# Side-chain substitutions in a minibinder against a MarR regulator

The target is a DNA-binding MarR family transcriptional regulator from Alphaproteobacteria.

Target sequence: MYRFSNSLPYLLARLGVRMGDLFVRVIRHEKLTLPMYRVLAALSEQGHPLRLGEIAELTSADVSTLSRIVAEMSRAGLLTRDRPENDQRSLQVALTPDGAELAARLMPIAQYYEEVATGAMSAKEAAELKRVLVELYKNLDRLEHEVEAGLIEVPAAKAPKAMREPEVDAKSDAKGSAGRRRKIPRK

Starting binder: SREEFAMKQLRYHAKAMVKAWRAAAEQNSEYNAILGLGHAIAALKELRRSGLGDDPDVREFARYIERAKADPGSRELQRRITRLFRRILRKL

In silico complex, binder last:
Amino acid sequence: MYRFSNSLPYLLARLGVRMGDLFVRVIRHEKLTLPMYRVLAALSEQGHPLRLGEIAELTSADVSTLSRIVAEMSRAGLLTRDRPENDQRSLQVALTPDGAELAARLMPIAQYYEEVATGAMSAKEAAELKRVLVELYKNLDRLEHEVEAGLIEVPAAKAPKAMREPEVDAKSDAKGSAGRRRKIPRK
Amino acid sequence: SREEFAMKQLRYHAKAMVKAWRAAAEQNSEYNAILGLGHAIAALKELRRSGLGDDPDVREFARYIERAKADPGSRELQRRITRLFRRILRKL
Repeated sequence: MYRFSNSLPYLLARLGVRMGDLFVRVIRHEKLTLPMYRVLAALSEQGHPLRLGEIAELTSADVSTLSRIVAEMSRAGLLTRDRPENDQRSLQVALTPDGAELAARLMPIAQYYEEVATGAMSAKEAAELKRVLVELYKNLDRLEHEVEAGLIEVPAAKAPKAMREPEVDAKSDAKGSAGRRRKIPRK
Repeated sequence: SREEFAMKQLRYHAKAMVKAWRAAAEQNSEYNAILGLGHAIAALKELRRSGLGDDPDVREFARYIERAKADPGSRELQRRITRLFRRILRKL
């Protein structure tokens, strides 16, 4: 039986918020937010400059919000923004040495947070957990398609006998009416 | 302990730095040279926090890192920084 307090959205959100809050206590001393940290991490991991859209995909961030964050980080000297001559339609983002150093200092802390959180798991169990989470994320592509196609709808409630008819009583002003081209009142 | 955590970080930085600088050489990638330099700088900061800032090898490590900031793609500077870092780690 589906139970909200044992559901994936509930469990994952609570875990993410709690780990994030604990990490913020450390990174705020570097004047970083979690979104800024995610940008640093993405640029550090990929081994090459990234376009803004690529960062948005890796961090699940909205592109317009990300553009503002990247501009702030550039003013802080952590990254550069460059528009290559051959690709004037997209902005490339790269870590400066200062940004690369900050990312390097934060990764071991993030690793430690995961080690504590997975503490009783074997290395194999922890790796399998991550593999499953990645698979769950990919399965959402199908769900997203079904939602966008209108295949998921909340079933209509049955019209209550008493409440619906009093609206009709107003029809004493019928004109109503009512024509209200209306739906079929029952079933 | 704090000392165990510091050593774990230094070993992590050494491995990550070498990996990045190998990729920089193999791919002719300035970006990977900058990533490796980031690990070197982070390691230097950890060494200083550990009270080793006055060690002659750590001072030399710092001097080469400053030169590498001006020329991140220099394979000569990268090799010298790597040798110094390994020498420092052997003393710990």

All structures here, and all verdicts on whether a change helps binding, come from computation rather than measurement.

## 1. Tyr31 and Gly38

The first variant changes binder tyrosine 31 to arginine and glycine 38 to isoleucine, both in helix 2. Tyr31 hydrogen-bonds to the target's backbone at Leu43 and Leu95 and lies against Gly47, His48, Pro49, Ala94 and Leu95. Gly38 skims the target's Pro97, Ala100, Glu101 and Ala104.

Predicted affinity is far lower, and no reliable binding pose emerges. Arginine may be a poor replacement for the nestled ring, or isoleucine may crowd the target.

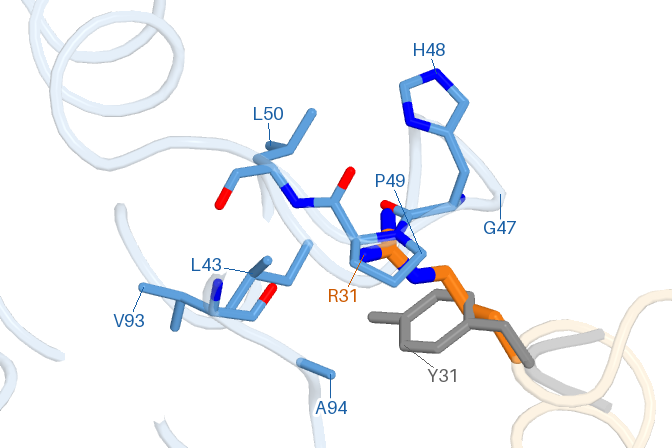
Tyrosine 31 to arginine, laid onto the earlier pose near target Leu43, Gly47, His48 and Pro49, with the old side chain gray, the new one orange and target residues blue. Only one of the repeated predictions is pictured each time, with dashes for its possible hydrogen bonds; the description keeps to bonds found in a majority of the models.

## 2. Phe5 and Ile41

Next come phenylalanine 5 to tyrosine, in helix 1, and isoleucine 41 to phenylalanine, in helix 2. Phe5 rests on target Tyr112, and Ile41 on target Glu101.

This variant comes out far behind in the prediction. Tyr5 leaves Tyr112 and only grazes target Ile109, while Phe41 stays on Glu101. Binder Lys69 gains contact with target Pro97 and a salt bridge to Asp98, but binder Lys45 stops packing against Glu101. The added hydroxyl or the bulkier residue 41 may shift the fit.

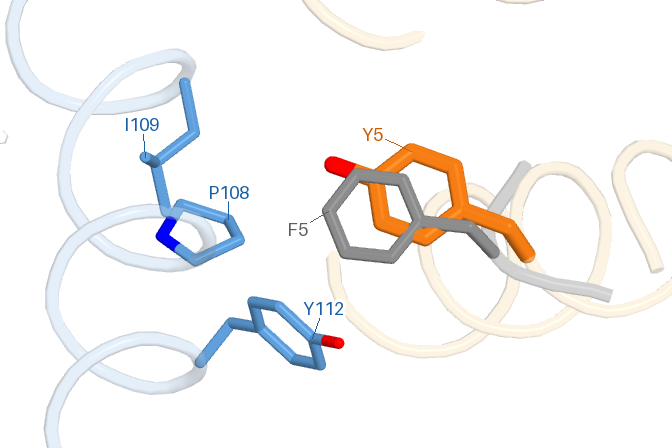
Phenylalanine 5 to tyrosine, beside target Pro108, Ile109 and Tyr112.

## 3. Phe5 and Leu35

Again from the starting design, phenylalanine 5 to tyrosine is paired with leucine 35 to methionine. Phe5 contacts target Tyr112, while Leu35, in helix 2, brushes target Leu43, Ser44, Gly47, Leu95 and Ala100.

The pair is predicted to destabilize the complex severely, leaving its arrangement uncertain. Tyr5 is common to this variant and the last, which casts suspicion on the hydroxyl without isolating it.

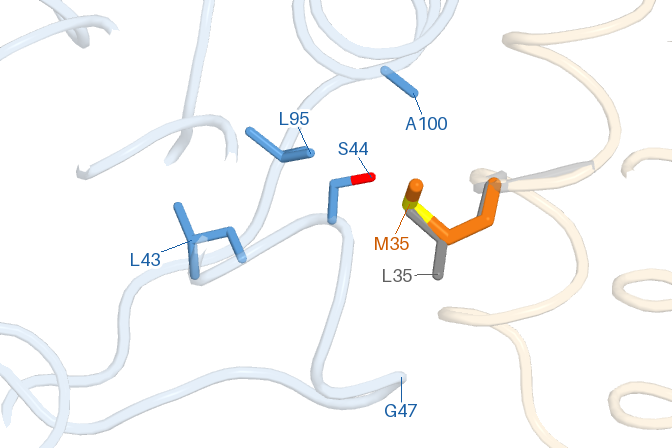
Leucine 35 to methionine, among target Leu43, Ser44, Gly47, Leu95 and Ala100.

## 4. Leu35 and Lys45

This variant takes leucine 35 to phenylalanine and lysine 45 to proline. Leu35 sits loosely near target Ser44 and Leu95. Lys45 packs against target Glu101 and forms a salt bridge with it, though the like-charged target Arg105 is close.

The modelled interaction gets much weaker, with no dependable pose. Proline removes the charge and lacks the backbone NH that helices rely on, so it may distort helix 2. Phenylalanine could also be too broad.

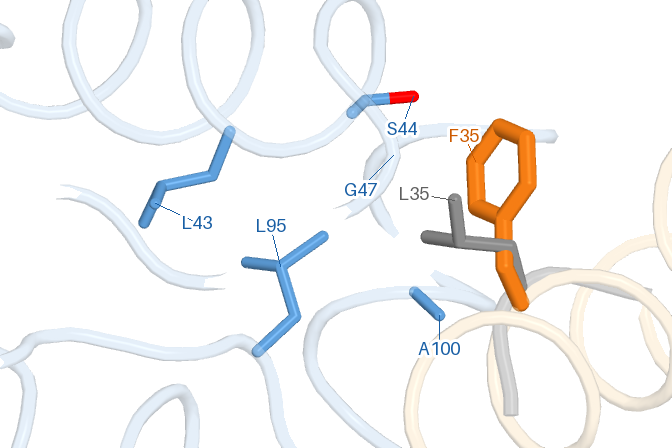
Leucine 35 to phenylalanine, with target Leu43, Ser44, Gly47, Leu95 and Ala100.

## 5. His13 and Leu37

Here histidine 13 goes to arginine and leucine 37 to tyrosine. His13, in helix 1, touches target Ala104, and Leu37, in helix 2, touches target Pro97.

The result is a much poorer predicted binder that cannot be placed on the target with confidence. Both replacements are larger, and arginine might bring positive charge near target Arg105, but no contacts are available to test either idea.

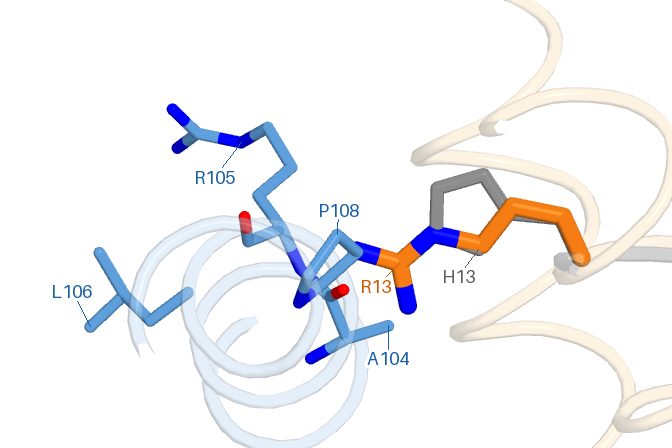
Histidine 13 to arginine, laid onto the earlier pose by target Ala104, Arg105 and Pro108.

## 6. Leu35 and Ala42

Leucine 35 to methionine now accompanies alanine 42 to proline. Leu35 lightly touches the target around Ser44 and Leu95, and Ala42, in helix 2, just reaches target Glu101, Ala104 and Arg105.

Predicted affinity is lower. Met35 settles against target Leu95 and Ala100, and Pro42 against Glu101 and Arg105, while binder Lys45 loses its packing on Glu101. Strain from a proline within the helix may outweigh the closer contacts.

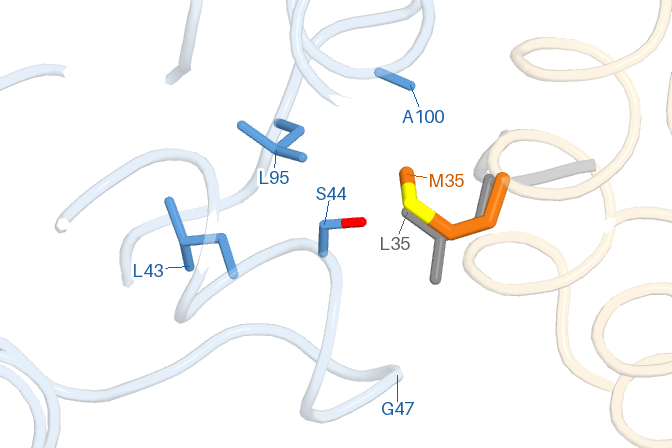
Leucine 35 to methionine, near target Ser44, Leu95 and Ala100.

## 7. Lys8 and Ile34

The substitutions are lysine 8 to arginine and isoleucine 34 to threonine. Lys8, in helix 1, forms a salt bridge with target Glu115. Ile34, in helix 2, leans on target Pro97.

Together they are predicted to stabilize the complex, and this variant becomes the running best. Arg8 keeps the salt bridge and also lies against target Tyr112, while Thr34 stays on Pro97. Binder Tyr12, His13 and Leu35 gain contacts with target Gln111, Pro108 and Ser44, respectively. Arginine's flat guanidinium group suits an aromatic neighbor, and the smaller threonine may let helix 2 settle, so either could contribute.

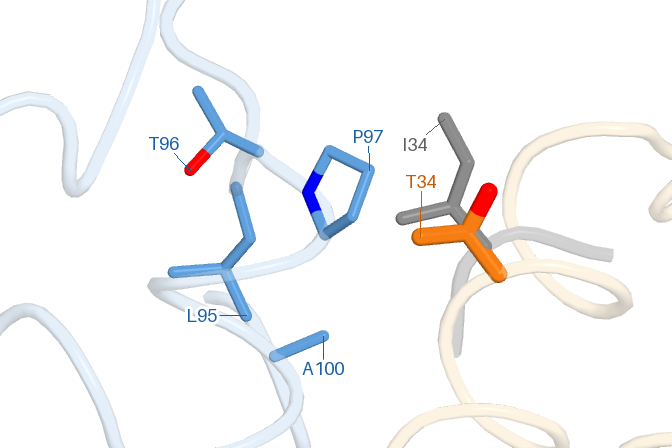
Isoleucine 34 to threonine, beside target Leu95, Thr96, Pro97 and Ala100.

## 8. Asn32 and Ala42

With Arg8 and Thr34 carried forward, asparagine 32 changes to glutamine and alanine 42 to histidine. Asn32, in helix 2, hydrogen-bonds to the backbone of target Gly47. Ala42 now rests against target Ala104 and Arg105.

The variant falls behind the running best in the prediction. Gln32 keeps the hydrogen bond, His42 forms one with target Glu101, and binder Leu37 and Ile41 pick up target Pro97. However, binder Phe5 and Arg8 lose target Tyr112, and the Glu115 salt bridge breaks. The larger side chains may tilt the binder, favoring helix 2 at the expense of helix 1.

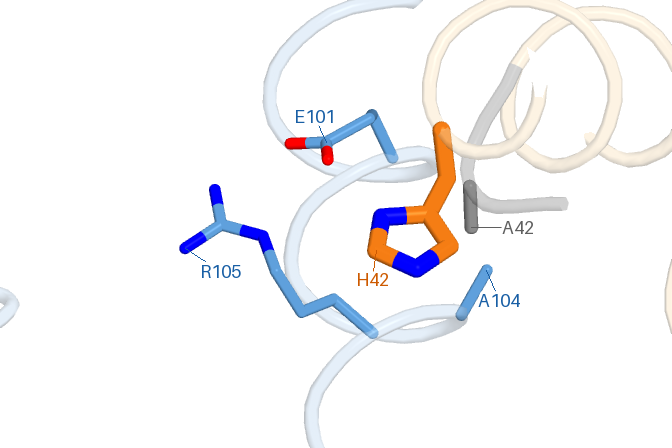
Alanine 42 to histidine, facing target Glu101, Ala104 and Arg105.

## 9. Asn32 and Gly38

This time asparagine 32 goes to glycine and glycine 38 to methionine. Asn32 bonds to the target's Gly47 backbone, and Gly38 only skims target Ala100, Glu101 and Ala104.

Predicted affinity drops sharply, and the pose is unresolved. Gly32 has no side chain to make the hydrogen bond, while Met38, like isoleucine earlier, may need more room than the target allows.

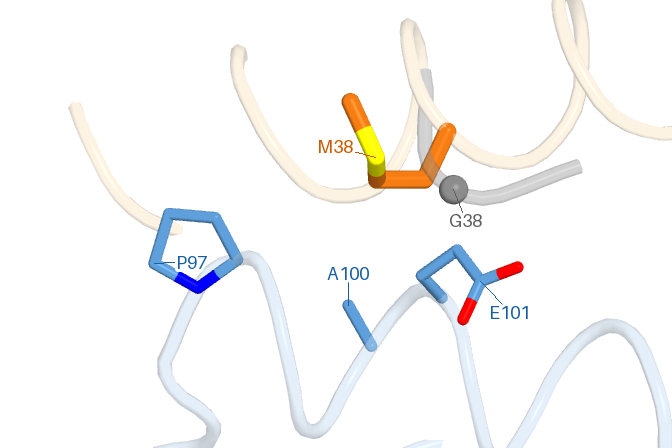
Glycine 38 to methionine, next to target Pro97, Ala100 and Glu101.

## 10. Lys19 and Gly38

The next pair is lysine 19 to glutamate and glycine 38 to alanine. Lys19, in helix 1, makes no consistent contact with the target. Gly38 faces target Ala100, Glu101 and Ala104.

The modelled interaction gets weaker. Glu19 also lacks a lasting contact, whereas Ala38 presses on Ala100 and Glu101. Binder Tyr31 loses its packing on target Leu95, and binder Lys45 its packing on Glu101. Even a methyl group may prop the helices apart, although the charge reversal could matter too.

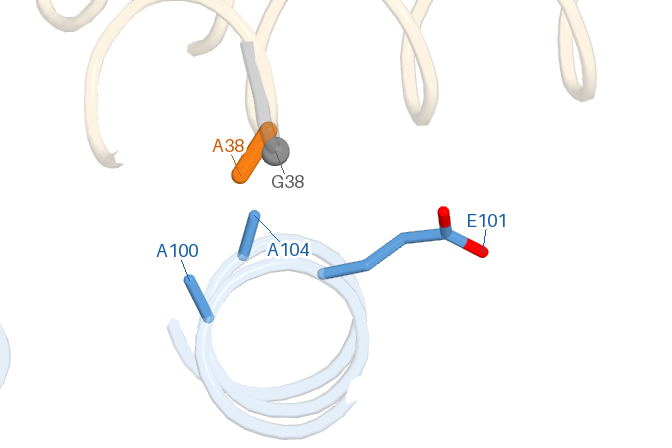
Glycine 38 to alanine, opposite target Ala100, Glu101 and Ala104.

## 11. Asn32 and Leu35

Asparagine 32 to aspartate is combined with leucine 35 to valine. In the running best, Asn32 bonds to the backbone of target Gly47 and Leu35 sits against target Ser44.

This is a far poorer predicted binder, without a trustworthy pose. Aspartate cannot donate a hydrogen bond as asparagine's amide can, and the shorter, less helix-friendly valine may not reach Ser44.

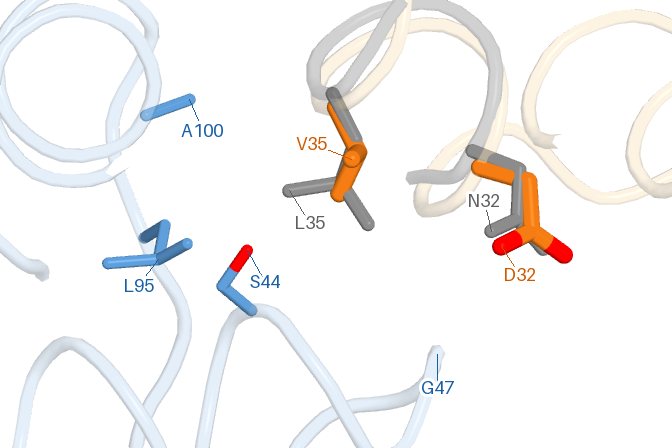
Leucine 35 to valine and asparagine 32 to aspartate, near target Ser44, Gly47, Leu95 and Ala100.

## 12. Asn32 and Leu35

The residues facing target Gly47 and Ser44 now take different substitutions: asparagine 32 to serine and leucine 35 to tryptophan.

The prediction puts this variant far behind, and again the pose is uncertain. Serine may be too short to reach the target's backbone, and tryptophan too large for the space leucine occupies.

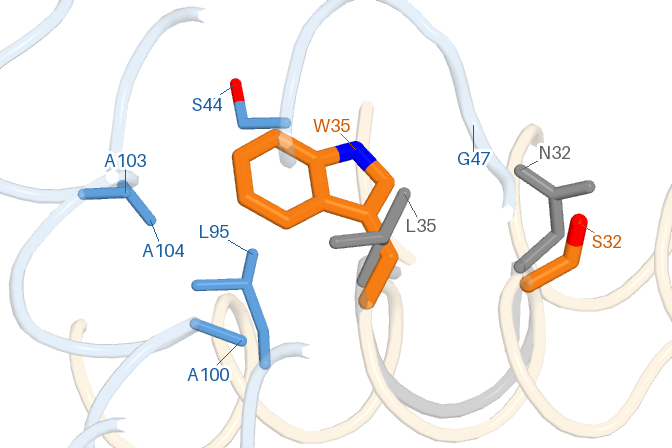
Leucine 35 to tryptophan and asparagine 32 to serine, near target Ser44, Gly47, Leu95 and Ala100.

## 13. His39 and Ile41

In helix 2, histidine 39 goes to glutamine and isoleucine 41 to valine. His39 contacts target Ala104, and Ile41 contacts target Glu101.

Predicted affinity is higher, making this the running best. Gln39 and Val41 keep the same partners, so the contacts do not explain the gain. Slimmer side chains may fit more easily, consistent with the earlier setback involving Phe41, but neither substitution is tested alone.

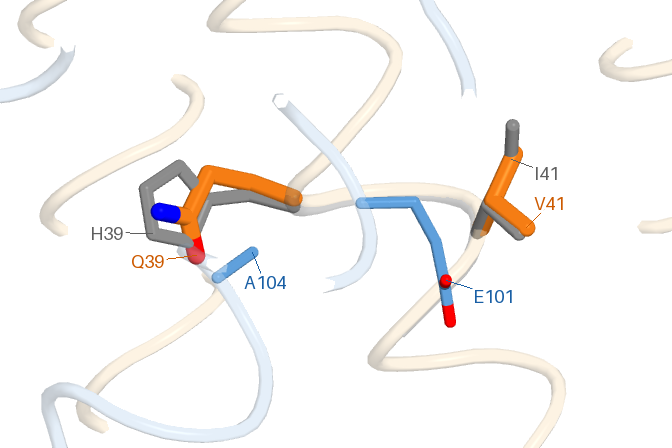
Histidine 39 to glutamine and isoleucine 41 to valine, with target Glu101 and Ala104.

## 14. Tyr12 and Gly38

Keeping Gln39 and Val41, this variant changes tyrosine 12 to serine and glycine 38 to alanine. Tyr12, in helix 1, spans target Met107, Pro108 and Gln111. Gly38 lies lightly over target Ala100, Glu101 and Ala104.

The substitutions are predicted to destabilize the complex greatly. Ser12 retains only Pro108, and Ala38 again meets Ala100 and Glu101. The setback is larger than with the previous Ala38 variant, suggesting that losing the aromatic ring adds a cost of its own.

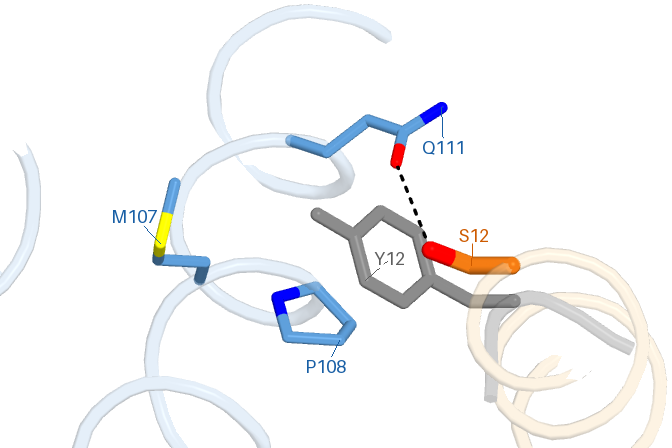
Tyrosine 12 to serine, over target Met107, Pro108 and Gln111.

## 15. Arg8 and Thr34

Arginine 8 goes to leucine and threonine 34 to arginine. Arg8 lies against target Tyr112 and pairs with target Glu115, while Thr34 touches target Pro97.

Predicted affinity is essentially unchanged, and the running best stands. Leu8 gives up the salt bridge and only brushes target Pro108, Tyr112 and Glu115. Arg34 hydrogen-bonds to the target's Leu95 backbone and lies along Thr96 and Pro97, and binder Phe5 gains target Ile109. These gains may offset the loss at position 8.

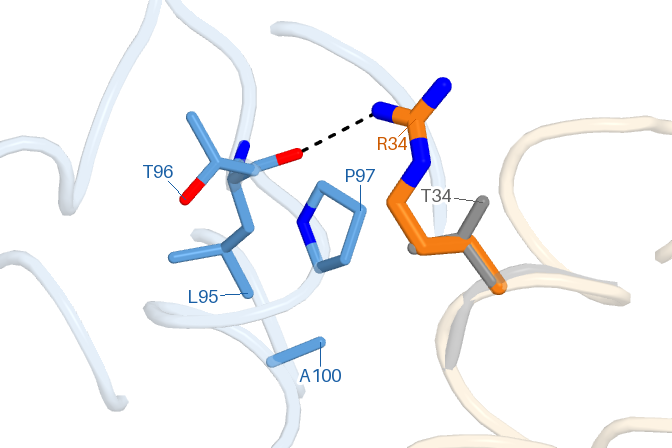
Threonine 34 to arginine, alongside target Leu95, Thr96, Pro97 and Ala100.

## The resulting design

Variant 13 is the best overall, carrying Arg8, Thr34, Gln39 and Val41. It is a far better predicted binder than the starting design, and its interface is modelled with confidence.

Final binder: SREEFAMRQLRYHAKAMVKAWRAAAEQNSEYNATLGLGQAVAALKELRRSGLGDDPDVREFARYIERAKADPGSRELQRRITRLFRRILRKL

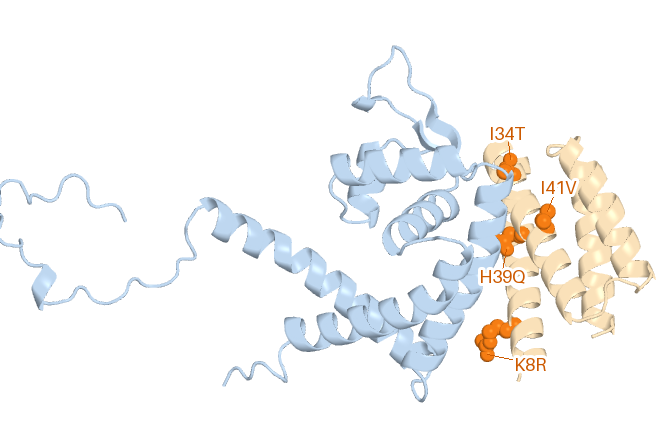
The whole final complex, with the target pale blue, the binder pale orange and side chains that differ from the start as orange spheres.

## What this target wants from a binder

Since substitutions always come in pairs, preferences at single positions are inferences. On binder helix 1, the predictions favor phenylalanine at 5 against target Tyr112, tyrosine at 12 across target Met107, Pro108 and Gln111, and arginine at 8 reaching both Tyr112 and Glu115. Binder Gln9 and His13 support these by touching target Pro108 and Ala104.

On helix 2, they favor Tyr31 and Asn32 for hydrogen bonds to the target's backbone, and leucine at 35 beside target Ser44. Along the target helix from Pro97 to Arg105, they favor glycine at binder position 38, modest side chains such as Gln39, Val41 and Ala42, and Lys45 paired with target Glu101. Position 34 appears more tolerant, accepting threonine or arginine.

The predictions argue against any side chain at 38, extra bulk at 41 or 42, proline within helix 2, tyrosine at 5, and new local contacts that come at the cost of existing ones elsewhere.